# Tuning a minibinder against a Staphylococcus methyltransferase

The starting design is a helical minibinder of 93 residues, modelled against the release factor glutamine methyltransferase of Staphylococcus.

Target sequence: MNYNQWIKDAKQKMAAQGYEENAVEWLVMDLCQWSRTQMILNEKDVLSQDRLKQLEQGLSLLLKGMPVQYVVEQAHFYGRIFKVNPNVLIPRPETEEVVHYFLNQIKPNMTVADVGVGSGIIAVTLKAEMNELIVYGSDISKPALSVAQKNAKKHNCEIHFMEGDALKPYIERGIQLEGLISNPPYISKDEVNVMGKDVLEFEPHLALFAEEQGYQVYKALIRDLPSVMCDGAPVVFEIGYQQGEFLTQLMQSWFPHIKTQVINDINGQPRIFTFNWHKI

Starting design: DRELDEFRDSREHRLVFFRFQREMLRIMDRNPDASQDELFEMGFDALERAAEDYLRENGIDGDRFDRLFDLFMRVREELIDRALRYLWYLQRR

Backbone model:
């Protein structure tokens, strides 16, 4: 059996169960470490027994609805490949735009933090794109921090990881920040019925849900900004498309001297909530 | 290649890629039945246009234009694959 024959058969099995058949091509490309051109060039090659076993095992997981990123244990983010497993959120494409924006707000040698590092995609990307940064990364999940540490090592990035909730680990250590970025959990329990079944079944709920209608983590971060933020430092949050107005009103109530901004993603949806921190 | 690695981390690379992503999204919207192979092929011209438009809009010309344009063409397959994974994943949601 060659790759072309196997791919065709696997796509038919996926389609018969209503699954996305293009995931089969991504399974093959990621397991073989092939570009699309390389997959085409090798399509008539005979599958080794080891490769066939590997592909059949991956297909069986895809046919159970598992996201291909967890099947292959990797995800693509910002032009890099990161290790992932079910202890971390699968990197979202819209998060790349949040990181891109933040990189344009900071300068070399700044001390910055990624709060809620998950797989480490933000922290590692920041350090890799601007290696003079001093990057901190924190998360409440030890299993997530283990994944982030592996990714930092994989990409030769020195990142200072800490276990802790919101800004508590920074306060406890007296760390002052010249920039803050966070993609916190922000989905409310009321939104569970509109979520994809694969997200609900396979991705960690700790990375998805927040109390207080999805605002608990934002409130905790904003409350403690005076304790950790340097004057003039950018703060950048990824947000859900409906959250910008509430967060704007919250900032006006708690810190009326700070001008905030909501920036849309490539699809025109609110995605980035940002401001420069000022002590007065 | 060290030059390519430095280019992959450059501002030009980042900004052209995000311009190219928007073009690919438009192509996918206009071609809802296109296969990944068909979209990959359409990506070559779209990336070439995105790179050229960006460089000209930013006043980049002469030897610098030629060098940067050549670098984009050398990484075009990886940029197309990156965009297809991003947009395909986004559209499934």
């Amino acid at each position: 059996m060659n790759y072309n024959q196997w791919i065709k058969d696997a796509k038919q099995k996926m389609a018969a169960q209503g699954y996305e058949e293009n995931a089969v091509e991504w399974l093959v490309m990621d397991l073989c470490q092939w570009s699309r051109t390389q997959m085409i060039l090798n399509e008539k090659d005979v599958l080794s027994q080891d490769r066939l076993k590997q592909l059949e095992q991956g297909l069986s997981l895809l046919l159970k609805g598992m996201p291909v990123q967890y099947v292959v244990e990797q995800a693509h983010f910002y032009g890099r490949i990161f290790k992932v497993n079910p202890n971390v959120l699968i990197p979202r494409p819209e998060t790349e735009e949040v990181v891109h924006y933040f990189l344009n707000q900071i300068k070399p040698n700044m001390t910055v933090a990624d709060v809620g590092v998950g797989s480490g995609i933000i922290a590692v990307t920041l350090k890799a794109e601007m290696n003079e940064l001093i990057v901190y990364g924190s998360d409440i999940s030890k299993p997530a921090l283990s994944v982030a540490q592996k990714n930092a090592k994989k990409h030769n990035c020195e990142i200072h990881f800490m276990e802790g909730d919101a800004l508590k680990p920074y306060i406890e250590r007296g760390i002052q920040l010249e920039g803050l970025i966070s993609n916190p959990p922000y989905i409310s329990k009321d939104e569970v019925n509109v979520m994809g079944k694969d997200v609900l079944e396979f991705e960690p709920h700790l990375a998805l849900f927040a109390e207080e209608q999805g605002y608990q983590v934002y409130k905790a971060l904003i409350r403690d900004l005076p304790s950790v933020m340097c004057d003039g430092a950018p703060v950048v949050f990824e947000i859900g498309y409906q959250q910008g107005e509430f967060l704007t009103q919250l900032m006006q109530s708690w810190f009326p001297h700070i001008k905030t901004q909501v920036i849309n993603d490539i699809n025109g949806q609110p995605r980035i909530f940002t401001f420069n921190w000022h002590k007065i | 290649d060290r030059e390519l690695d430095e280019f992959r981390d450059s501002r030009e690379h980042r900004l052209v890629f995000f311009r190219f992503q928007r073009e690919m999204l438009r192509i996918m919207d206009r071609n809802p039945d296109a296969s990944q192979d068909e979209l990959f092929e359409m990506g070559f011209d779209a990336l070439e246009r995105a790179a050229e438009d960006y460089l000209r809009e930013n006043g980049i010309d002469g030897d610098r234009f030629d060098r940067l344009f050549d670098l984009f063409m050398r990484v075009r397959e990886e940029l197309i694959d990156r965009a297809l994974r991003y947009l395909w994943y986004l559209q499934r949601r």

All structures and binding effects described here are computed, and none has been measured.

The binder's fourth helix supplies much of the interface. Its Arg85 pairs with target Asp30, while its Trp88 lies against target Glu20, Asn22 and Trp26. From the second helix, Arg14 reaches target Glu129, and Phe18 rests on target Glu96, Glu97 and His100. The third helix sets Phe40 against target Arg36.

Each candidate is built from and compared with the reference, meaning the best design so far.

## 1. Arg92 to Asn

Binder Arg92, late in the fourth helix, forms a salt bridge with target Glu20. Mutating it to Asn is predicted to be neutral, so the starting design remains the reference.

Asn only grazes Glu20. New contacts elsewhere, including binder Leu25 against target Ile266, may offset the lost ion pair.

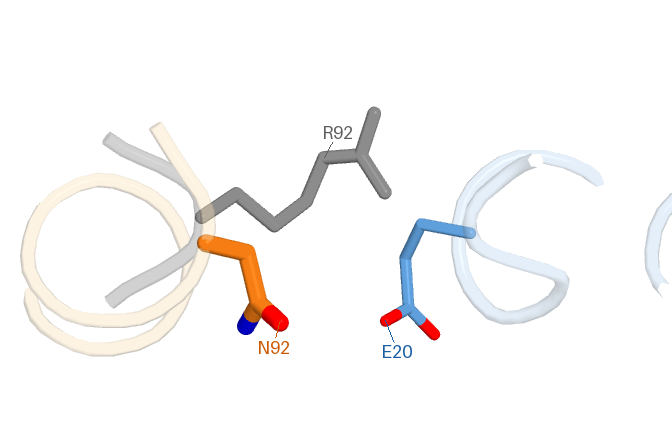
Binder Arg92 to Asn near target Glu20, with the old side chain in gray, the new one in orange and the target in blue. These views use one predicted model apiece and draw its polar contacts as dashes; the description keeps to bonds found in a majority of the models.

## 2. Arg14 to Val and Asp81 to Arg

Binder Arg14 lies against target Tyr78 while pairing with Glu129, and binder Asp81, in the fourth helix, contacts target Met29 and Arg36. This candidate scores far below the reference and is dropped.

It cannot be placed reliably on the target. Losing a salt bridge and putting a positive charge beside target Arg36 could both hurt, but their effects cannot be separated.

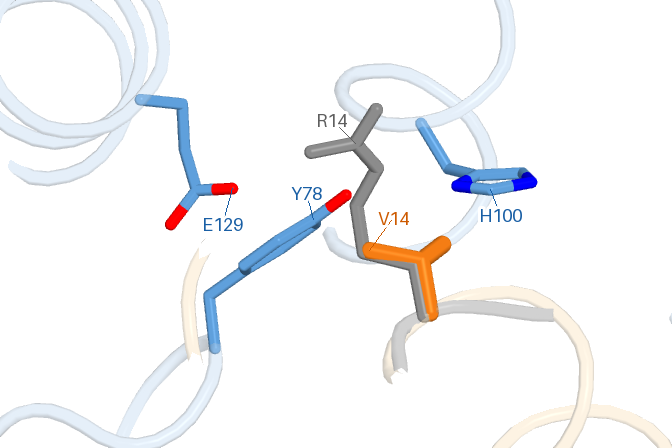
Binder Arg14 to Val, overlaid on the reference pose, with target Tyr78, His100 and Glu129.

## 3. Arg22 to Glu and Gln91 to Ala

Arg22, in the binder's second helix, leans on target Ile266, whereas Gln91, in the fourth, has no persistent partner. Together the mutations are predicted to leave binding about the same, and neither is kept.

Glu22 hardly reaches Ile266, and Ala91 also lacks a lasting contact, suggesting that neither original side chain is essential.

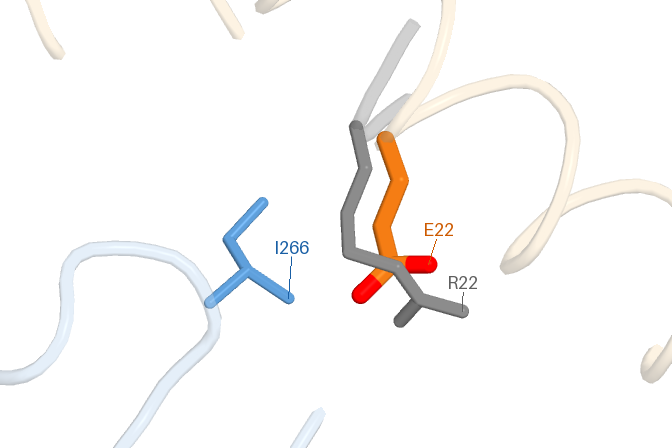
Binder Arg22 to Glu beside target Ile266.

## 4. Gln21 to Ala

Binder Gln21, in the second helix, only brushes target Glu96. With Ala here, the design is predicted to bind far better and becomes the reference.

Ala21 itself just skims target Ile266. Elsewhere, binder Arg92 and Arg93 gain salt bridges to target Asp198 and Glu94, respectively, while binder Gln36 leaves target Trp26. A small, helix-favoring residue may let the binder settle more comfortably.

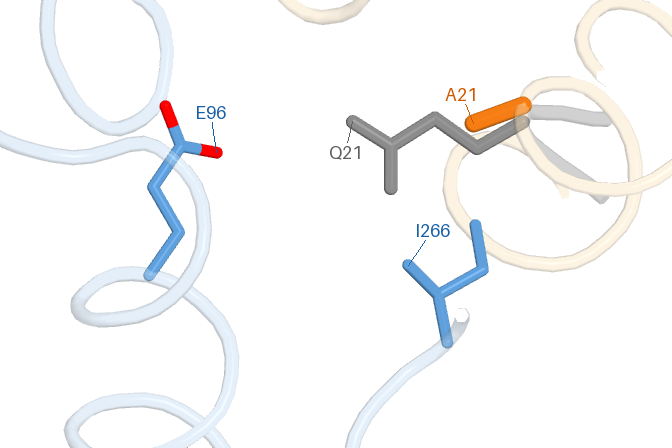
Binder Gln21 to Ala with target Glu96 and Ile266.

## 5. Arg92 to Asn alongside Ala21

In the current reference, binder Arg92 pairs with target Asp198. This time Asn is predicted to be beneficial, and it is carried forward.

Asn92 rests against target Glu20, and binder Tyr89 trades its contacts with target Arg92 for packing against target Gln69. Since the same mutation is neutral in candidate 1, its value seems to depend on how the binder sits once Ala21 is present.

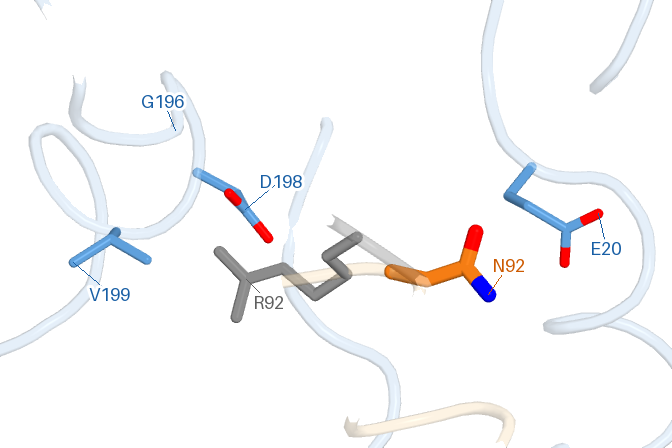
Binder Arg92 to Asn with target Glu20, Gly196, Asp198 and Val199.

## 6. Arg82 to Tyr

From the fourth helix, binder Arg82 contacts target Tyr78 and Gly79 and makes a salt bridge with Glu96. The Tyr candidate scores about level with the reference, so Arg stays.

Tyr82 hydrogen-bonds to target Glu96 and to the backbone of Tyr78 and Gly79. Meanwhile, binder Arg14 switches its salt bridge from target Glu129 to Glu96. One polar network apparently substitutes for another.

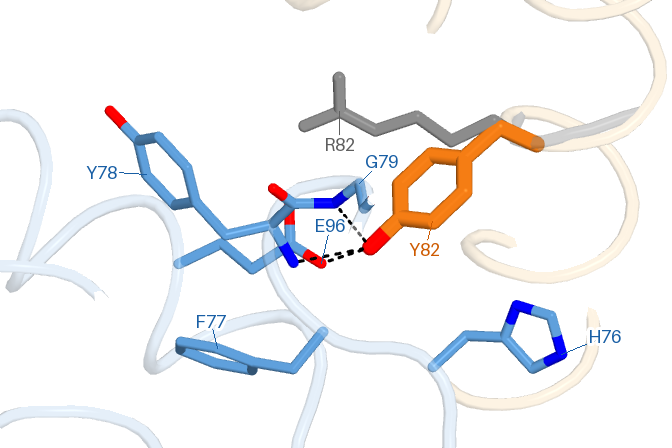
Binder Arg82 to Tyr among target His76, Phe77, Tyr78, Gly79 and Glu96.

## 7. Trp88 to Lys

Binder Trp88 spreads across target Glu20, Asn22, Ala23, Trp26 and Val68, and also hydrogen-bonds to Glu20. Lys is predicted to destabilize the complex severely and is rejected.

No dependable binding arrangement emerges. A flexible, charged chain probably cannot replace the broad indole ring on this partly hydrophobic patch.

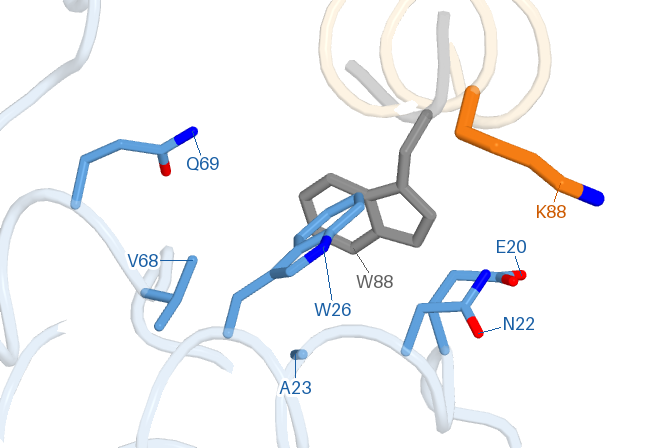
Binder Trp88 to Lys with target Glu20, Asn22, Ala23, Trp26, Val68 and Gln69.

## 8. Arg14 to Lys and Arg82 to Asp

Binder Arg14 and Arg82 both touch target Tyr78, and they pair with target Glu129 and Glu96, respectively. The double mutant is expected to be a much weaker binder, leaving the reference unchanged.

Its placement is too uncertain to assign contacts. Repulsion between Asp82 and target Glu96 is plausible, though the shorter reach of Lys14 could also contribute.

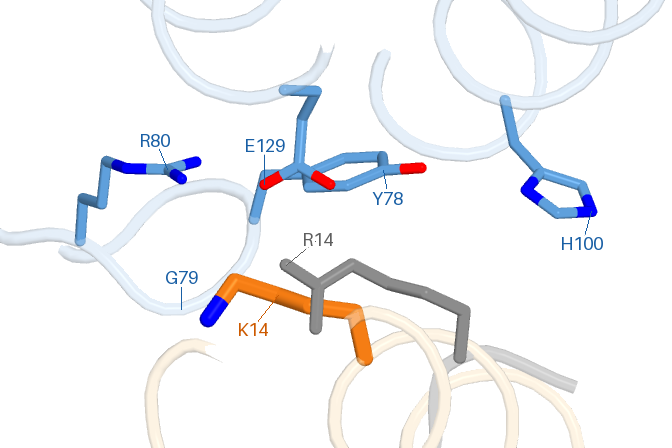
Binder Arg14 to Lys with target Tyr78, Gly79, Arg80, His100 and Glu129.

## 9. Asp37 to Leu

On the third helix, binder Asp37 forms an ion pair with target Arg36. Leu is predicted to be neutral and is not adopted.

It makes only glancing contact with target Arg36 and Ile40, while binder Arg14 gains packing against target His100. The original ion pair may add little, as is common when charges are also well solvated by water.

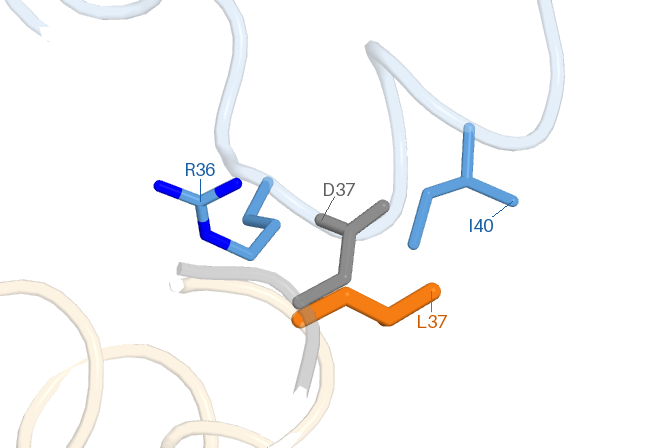
Binder Asp37 to Leu near target Arg36 and Ile40.

## 10. Arg14 to Met

Here binder Arg14, the partner of target Tyr78 and Glu129, changes alone. The candidate is predicted to bind worse, so Arg is retained.

Met14 packs against target Tyr78 and His100 but cannot form a salt bridge. This suggests that the position needs charge as well as a long side chain.

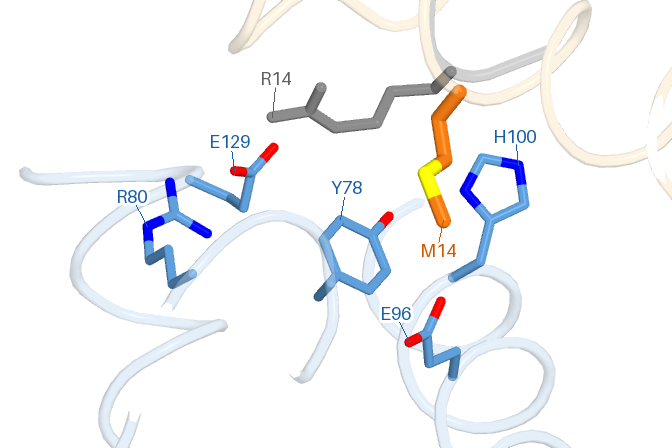
Binder Arg14 to Met with target Tyr78, Arg80, Glu96, His100 and Glu129.

## 11. Leu15 to Asp and Arg93 to Leu

Binder Leu15, in the second helix, scarcely meets target His100. The binder's terminal Arg93 pairs with target Glu94 but also sits near the positively charged target Arg92. The combination is predicted to stabilize the complex, and both mutations enter the reference.

Asp15 hydrogen-bonds to His100, Leu93 lies against target Ile90 and Arg92, and binder Leu90 gains contact with target Ile266. The hydrogen bond, added packing and relief of repulsion may all help, and neither mutation can be credited alone.

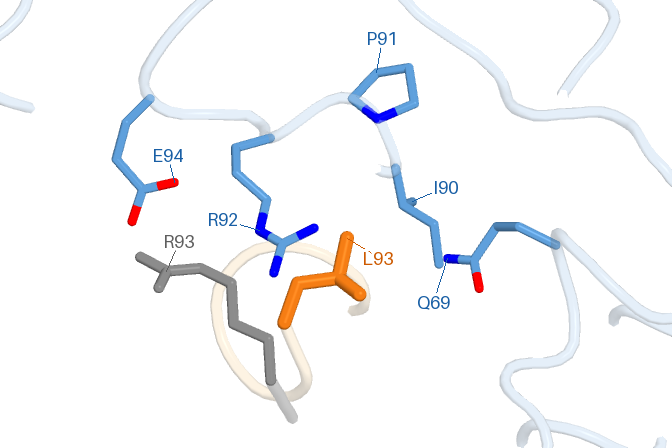
Binder Arg93 to Leu with target Gln69, Ile90, Pro91, Arg92 and Glu94.

## 12. Arg85 to Gln

Binder Arg85 rests on target Trp26 and His76, hydrogen-bonds to His76 and pairs with Asp30. The mutation to Gln is predicted to be deleterious and is set aside.

Gln85 preserves the packing but loses both polar interactions, which probably accounts for the decline.

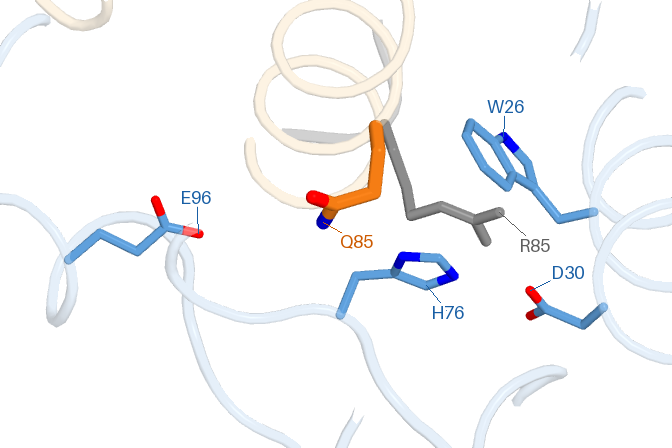
Binder Arg85 to Gln with target Trp26, Asp30, His76 and Glu96.

## 13. Arg85 to Glu

The same binder arginine, paired with target Asp30, now becomes an acid. This candidate scores far below the reference, which keeps Arg85.

Glu85 still touches target Trp26 and His76. Binder Gln36, Phe40 and Glu77 lose their contacts with target Asn22, Arg36 and Thr37, while new packing appears at target Ile266 and Asn267. Repulsion from Asp30 may shift the binder, which would explain a larger penalty than with uncharged Gln.

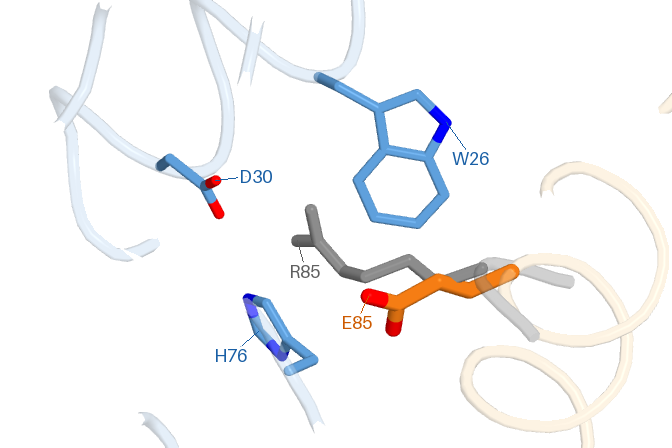
Binder Arg85 to Glu beside target Trp26, Asp30 and His76.

## 14. Tyr86 to Phe

Binder Tyr86, in the fourth helix, lays its ring against target Pro93 and Glu96 and hydrogen-bonds to Glu97. Phe is predicted to bind about equally well, and the reference stands.

The ring contacts survive without the hydrogen bond, so the hydroxyl appears dispensable.

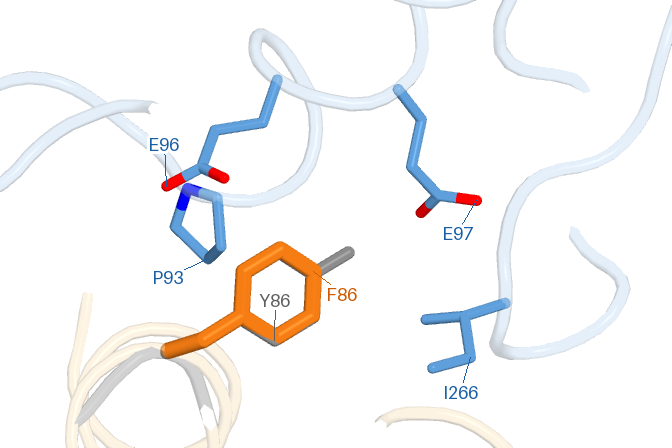
Binder Tyr86 to Phe with target Pro93, Glu96, Glu97 and Ile266.

## The resulting design and what the predictions favor

Candidate 11 is the best overall, carrying Leu15 to Asp, Gln21 to Ala, Arg92 to Asn and Arg93 to Leu. It is predicted to bind far better than the starting design, and its interface is modelled with confidence.

Final design: DRELDEFRDSREHRDVFFRFAREMLRIMDRNPDASQDELFEMGFDALERAAEDYLRENGIDGDRFDRLFDLFMRVREELIDRALRYLWYLQNL

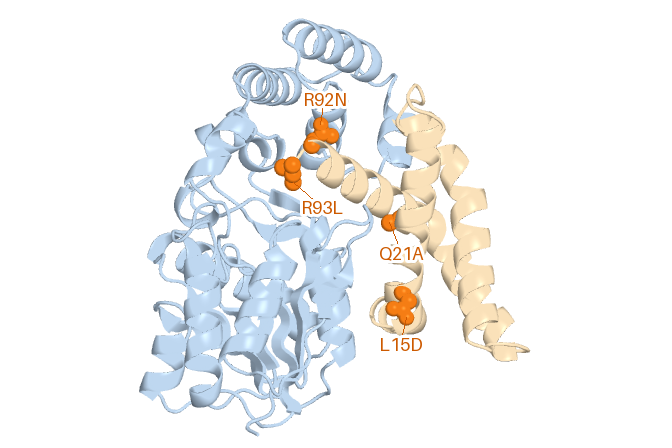
The whole final complex, with the target in pale blue, the binder in pale orange and side chains that differ from the start as orange spheres.

The predictions favor a binder anchored by a large aromatic residue at position 88, against the patch around target Trp26, and by arginines at 85 and 14, facing target Asp30 and Glu129. They also favor a small Ala at binder position 21, Asn at 92 once that Ala is present, and Asp15 combined with a hydrophobic Leu93.

There is more freedom at binder position 82, which accepts Arg or Tyr, and at 86, which accepts Tyr or Phe. Positions 22, 37 and 91 tolerate the mutations tried.

The predictions argue against replacing binder Trp88 with Lys, removing the positive charge at 14 or 85, and especially reversing it at 85. They also disfavor Val14 with Arg81 and Lys14 with Asp82, two pairs that each risk placing like charges together across the interface.